Side-chain changes in a minibinder against a cupin

A phenylalanine on a strand, surrounded by loops rich in charged residues, marks the binding site on this target, a cupin from Pseudomonadota. All structures and binding effects described here are predicted by computation, and none has been measured.

Target sequence: MTFFADSVGTALVEVDALPWIPFAPYSDEIFLKLIKVNPVNGEWTTLLKLPAGTELPKHHHAGTVHVYTVAGRWFYKEHDWVAGPGSMVFETAASAHTPVAMPEAEVITLNIIVGDWNLLDENDNILAVENWRTMLKRYADYCAAQGIAPVDVSSFAGN

Starting binder sequence: SDDENDNSPAGIKRRRAKKIAEEFLAVALERIRKGLGTPKEQLFSLKVGLRFYKFIEDEAEAARR

The two are predicted to dock like this:
């Protein structure tokens, strides 16, 4: 019996051909690019574009996150360091973070996320959940609204 | 101030965070002085920096209680 044979394989993703999608309803100015989802383990890979001087809403994750900085400088309000290009941040499950872009340039990060992104209110209650499933729906809906033919971001077999 | 003399791990972390907030505001103000960005973007950046400074102060106050 083959459990996931049709969803596994080495693939090249042409990231520049994928659309930047507004991170609605949280912002009209923060964008995500969905590179890949893995429904088997709940992993999703994005680029995030955070405008200079902007903050991403406070959130925590149910799993681990790796954040590689492609461009710009940014920090979490909860920590005492600034991340710049070439750095990697590892986020543990359940830690809450509020990312802030430094004001001189927009920030672009590559994010490999396992599990849920949980938006928090000021009392740390969960207001919304994003994950591989919601991101895939967001991508599909954006493509439909824009008249774009979607690319399969869920398989490893390529276009 | 009392925070400047706190050499515990928490005190050191707060001083480092304050330095980040000061750098943020200095860069934002320099961009305004140079006329970089729209007025709306300039004001927004100042607001973000000031909110971060307040966040650090609120965390310090909570820790003293």
């Amino acid at each position: 019996m083959t459990f996931f044979a049709d969803s596994v394989g080495t693939a090249l993703v042409e990231v520049d051909a994928l659309p930047w999608i507004p991170f609605a309803p949280y912002s009209d100015e923060i964008f995500l690019k969905l590179i890949k989802v893995n429904p088997v383990n709940g992993e999703w890979t994005t680029l995030l574009k955070l405008p200079a001087g902007t903050e991403l809403p406070k959130h925590h994750h149910a799993g681990t996150v790796h954040v590689y900085t492609v461009a710009g400088r940014w920090f979490y309000k909860e920590h005492d360091w600034v991340a710049g290009p070439g750095s990697m941040v590892f986020e543990t499950a359940a830690s809450a973070h509020t990312p802030v872009a430094m004001p001189e340039a927009e920030v672009i990060t590559l994010n490999i996320i396992v599990g849920d992104w949980n938006l928090l209110d000021e009392n740390d209650n969960i207001l919304a959940v994003e994950n591989w499933r919601t991101m895939l729906k967001r991508y599909a809906d954006y493509c439909a609204a824009q008249g774009i033919a979607p690319v399969d971001v869920s398989s490893f077999a390529g276009n | 101030s009392d925070d400047e003399n706190d050499n515990s791990p928490a005190g050191i972390k707060r001083r480092r965070a304050k330095k980040i907030a000061e750098e943020f505001l200095a860069v934002a103000l320099e961009r305004i002085r140079k006329g970089l960005g729209t007025p709306k973007e300039q004001l927004f950046s100042l607001k973000v920096g000031l909110r971060f400074y307040k966040f650090i102060e609120d965390e310090a106050e909570a820790a003293r209680r």

The 65-residue binder meets the site with two helices. Its I20 and F24, on the first helix, and F52, on the second, gather around that phenylalanine, target F75. Nearby, binder R16, E23 and R51 form salt bridges with target D80, R73 and E55, respectively. Each variant is compared with the parent sequence, meaning the best design up to that point.

Changing F to Y at position 24 is computed to be unfavorable. The parent's phenylalanine lies against target G53, F75, V100, M102 and P103. Tyrosine would bring a hydroxyl to this largely nonpolar patch, but the variant cannot be placed reliably on the target, so the cause is uncertain. F24 stays.

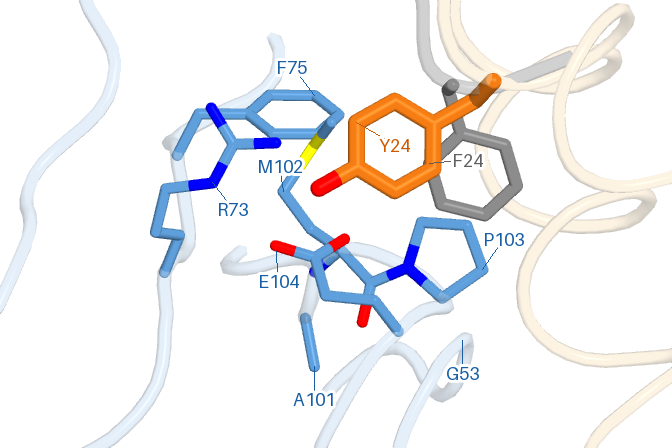
F to Y at position 24, overlaid on the parent's pose near target G53, F75 and P103, with the old side chain gray, the new one orange and target residues blue. Each close-up shows one of several predicted models, with close polar atoms joined by dashes; the text follows the consensus of the predictions, so the two can differ.

With A to R at position 17, on the first helix, the modelled interface improves greatly. Alanine only grazes target H79 and D80. Arginine lies along E78, H79 and D80 and donates a hydrogen bond to the backbone of target K77. Its length and positive charge probably suit this acidic loop, and the variant becomes the parent sequence.

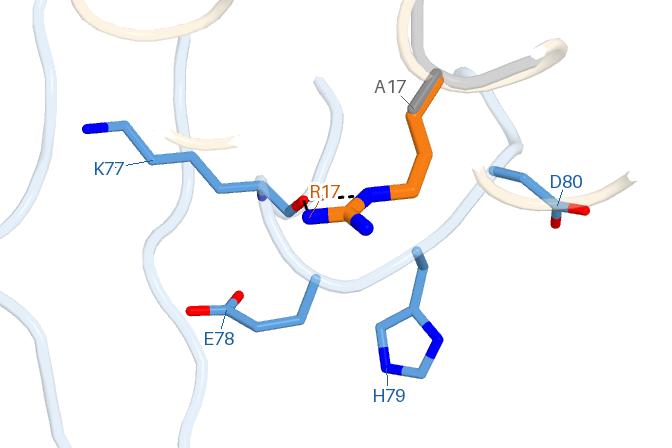
A to R at position 17, with target K77, E78, H79 and D80.

With R17 in place, F to Y at position 24 is predicted to be tolerated, with no clear gain. The ring keeps the contacts of phenylalanine, and tyrosine adds a hydrogen bond to the backbone of target G53. Firmer anchoring by R17 may explain why the same change now costs nothing. The parent retains F24.

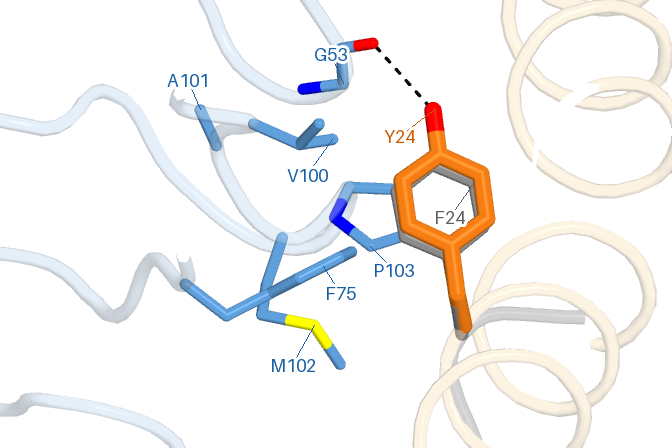
F to Y at position 24, with target G53, F75, V100, M102 and P103.

Changing E to W at position 23, on the first helix, is predicted to be highly damaging. Glutamate pairs with target R73 and rests against M102. Tryptophan cannot form that salt bridge, but without a dependable pose for the variant the loss cannot be traced to any contact. The change is dropped.

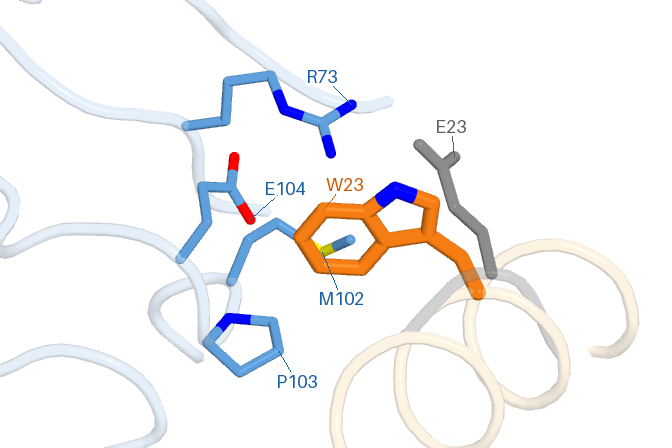
E to W at position 23, overlaid on the parent's pose near target R73 and M102.

The variant with V to S at position 27 is far less likely to bind, by the model, and is set aside. This first-helix valine sits against target P103 and E104. Small, polar serine may cover the proline ring poorly, although no trustworthy placement of the variant is available to confirm it.

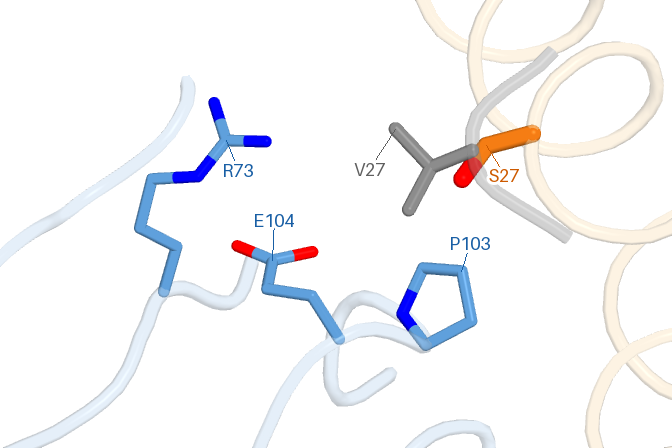
V to S at position 27, overlaid on the parent's pose near target P103 and E104.

Changing F to G at position 52 is predicted to weaken binding sharply. Phenylalanine presses against target F75 and K77, whereas glycine hardly reaches K77. A new contact between binder F55 and target E78 does not compensate. Removing the ring probably leaves a gap, and glycine may also loosen the helix. F52 is kept.

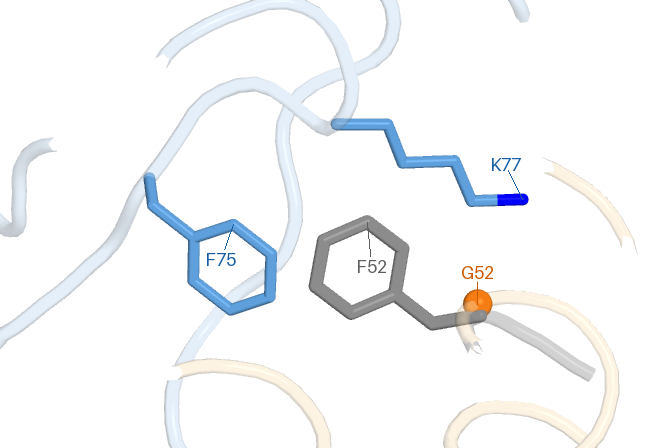
F to G at position 52, with target F75 and K77.

On the second helix, F to E at position 55 is computed to be favorable. A ring resting on target K77 gives way to a carboxylate that forms a salt bridge with it. Matching the lysine's charge seems to be worth more than covering it, even though binder R17 loses contact with target E78. The parent sequence now carries R17 and E55.

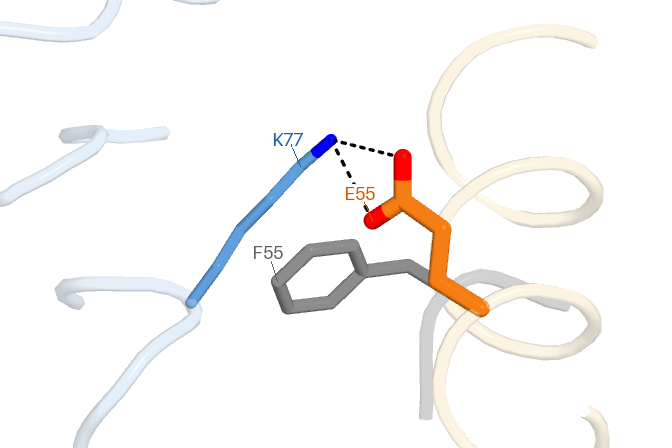
F to E at position 55, with target K77.

Changing R to Q at position 31, on the first helix, leaves predicted binding about the same. Arginine's hydrogen bond to the backbone of target P103 is lost, and glutamine leans on E104. That bond appears to be dispensable, but with nothing gained the parent keeps R31.

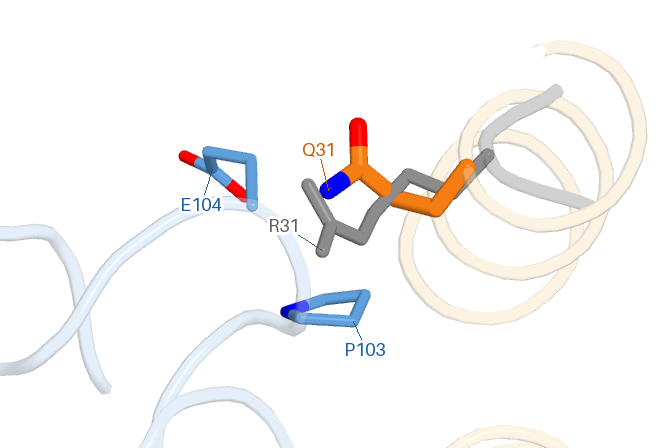
R to Q at position 31, with target P103 and E104.

With F to W at position 24, the modelled interface deteriorates badly. Tryptophan touches the same target residues as phenylalanine and also reaches A101, but binder A28 comes away from target P103. The larger ring may prop the helix off the surface. The change is not carried forward.

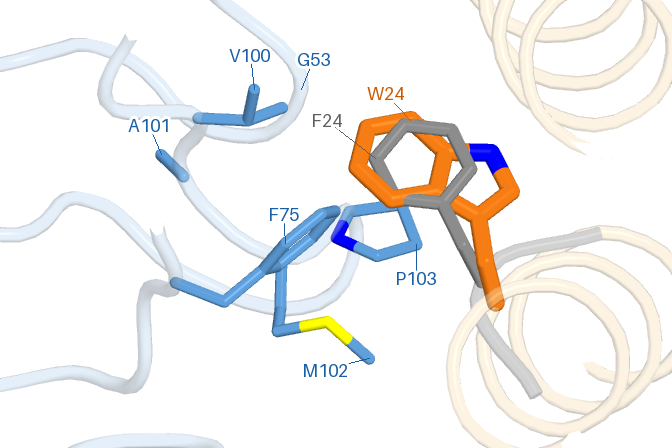
F to W at position 24, with target G53, F75, A101 and P103.

Changing E to D at position 23 is computed to be roughly neutral. The shorter aspartate loses the salt bridge to target R73 and only brushes M102, which suggests that these contacts add little in this parent. E23 remains.

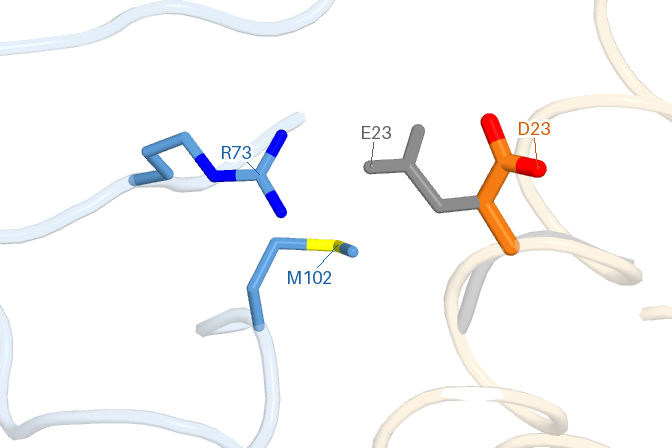
E to D at position 23, with target R73 and M102.

In the parent carrying R17 and E55, E to W at position 23 is predicted to be tolerated, without a benefit that would justify keeping it. Tryptophan gives up the salt bridge and spreads over target R73, V82 and M102. This parent differs only at position 55 from the one in which the change did so poorly. The added charge pair may steady the complex, though the local contacts do not explain the difference.

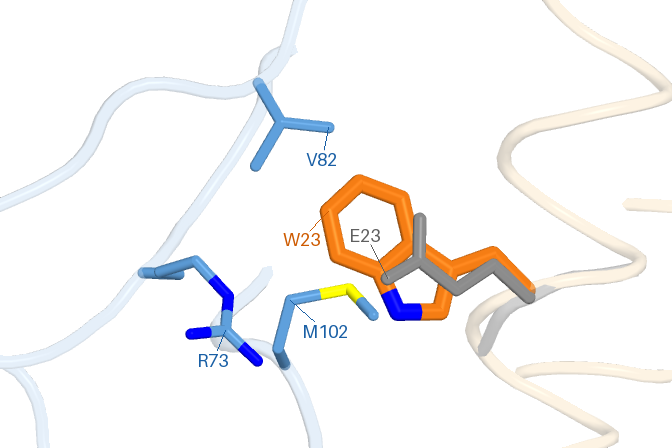
E to W at position 23, with target R73, V82 and M102.

Changing I to F at position 20 is computed to be strongly unfavorable. Isoleucine fits against target F75, D80, W81 and V82, while phenylalanine keeps the others but loses F75. A flat ring apparently cannot settle where the branched side chain does, so I20 stays.

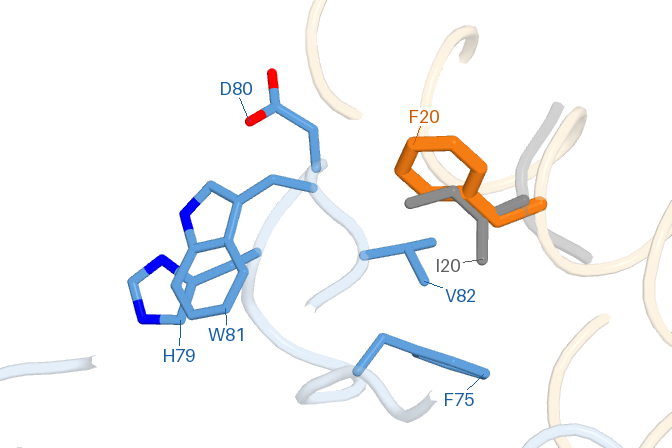
I to F at position 20, with target F75, D80, W81 and V82.

By the model, F to S at position 52 makes the design less likely to bind. Serine loses target F75 and makes only glancing contact with K77, and binder K13 slips away from target H79. As with glycine, the missing hydrophobic bulk is the probable cause. The parent is unchanged.

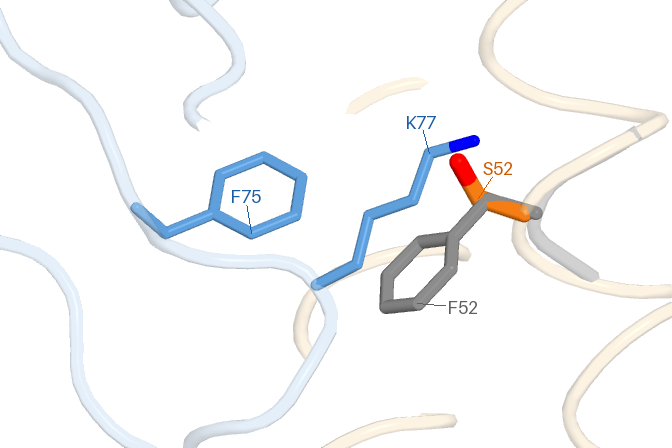
F to S at position 52, with target F75 and K77.

Changing E to P at binder position 55 is predicted to be very damaging. The salt bridge to target K77 disappears, and proline makes no lasting contact in its place. Lacking a backbone amide hydrogen, it may also distort the second helix. Glutamate is retained.

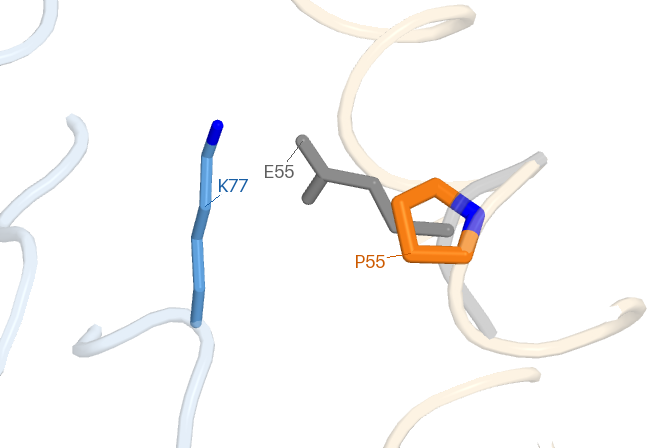
E to P at position 55, with target K77.

On the second helix, F to R at position 44 is predicted to be advantageous. Phenylalanine touches target T54 in the starting design but has no stable partner in the current parent. Arginine forms a salt bridge with target E29 and hydrogen bonds to T54 and the backbone of A52. These loops seem better served by a long, charged hydrogen-bond donor, and R44 joins the parent sequence.

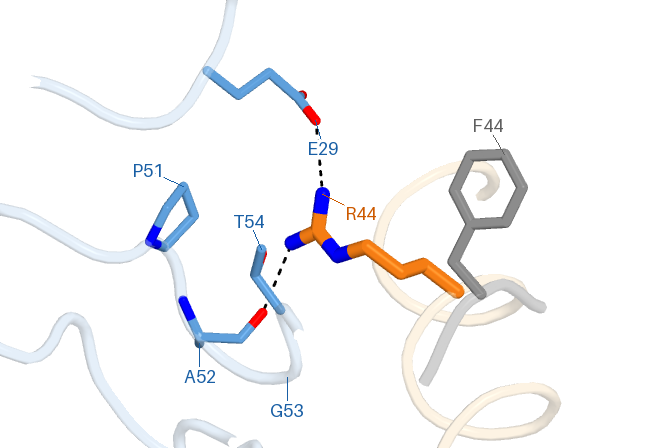
F to R at position 44, with target E29, A52 and T54.

Changing R to K at position 44 makes little difference to computed binding. Lysine preserves the salt bridge to target E29 and the hydrogen bond to T54, losing the one to A52. The shared interactions are probably the ones that matter, and R44 stays.

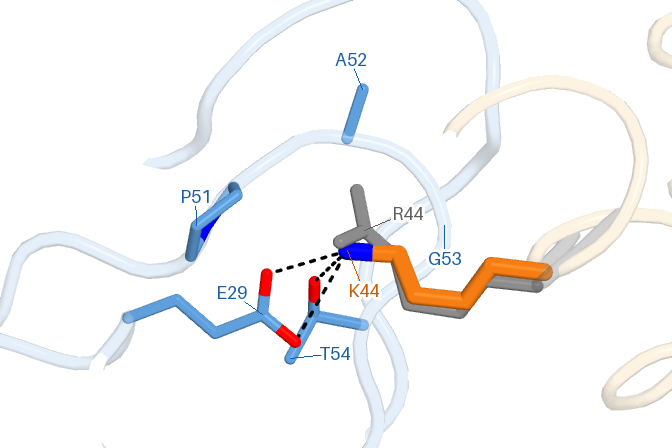
R to K at position 44, with target E29, A52 and T54.

The best design overall combines A to R at position 17, F to R at position 44 and F to E at position 55. It is predicted to be far more likely to bind than the start, and its interface is modelled with confidence.

Final binder sequence: SDDENDNSPAGIKRRRRKKIAEEFLAVALERIRKGLGTPKEQLRSLKVGLRFYKEIEDEAEAARR

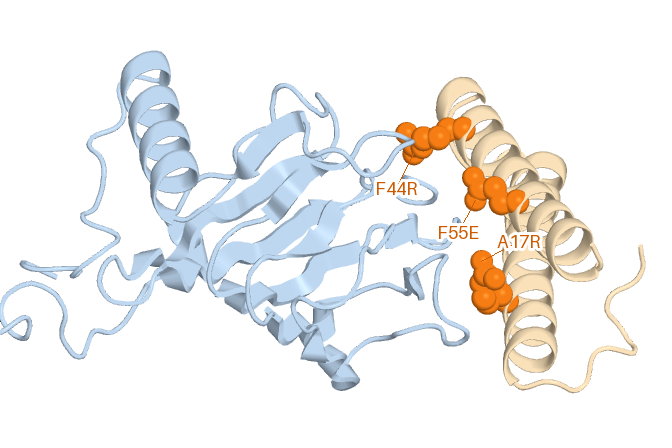
The whole final complex, with the target pale blue, the binder pale orange and the side chains that differ from the start as orange spheres.

Against this target, the predictions favor a closely fitted hydrophobic center over F75 and P103, built from branched side chains at binder positions 20 and 27 and phenylalanines at 24 and 52. Around it they favor side chains that match the charges of the loops: arginine at 17 for the stretch from target K77 to D80, arginine or lysine at 44 for target E29 and T54, and glutamate at 55 for target K77. Binder K13, R16 and R51 also make polar contacts, but no variant tests their importance.

Binder positions 23 and 31 are more permissive, although tryptophan at 23, like tyrosine at 24, is tolerated only in a parent improved elsewhere. The predictions argue against bulkier replacements in the center (phenylalanine at 20, tryptophan at 24), against shrinking it (serine at 27, glycine or serine at 52), and against proline at 55.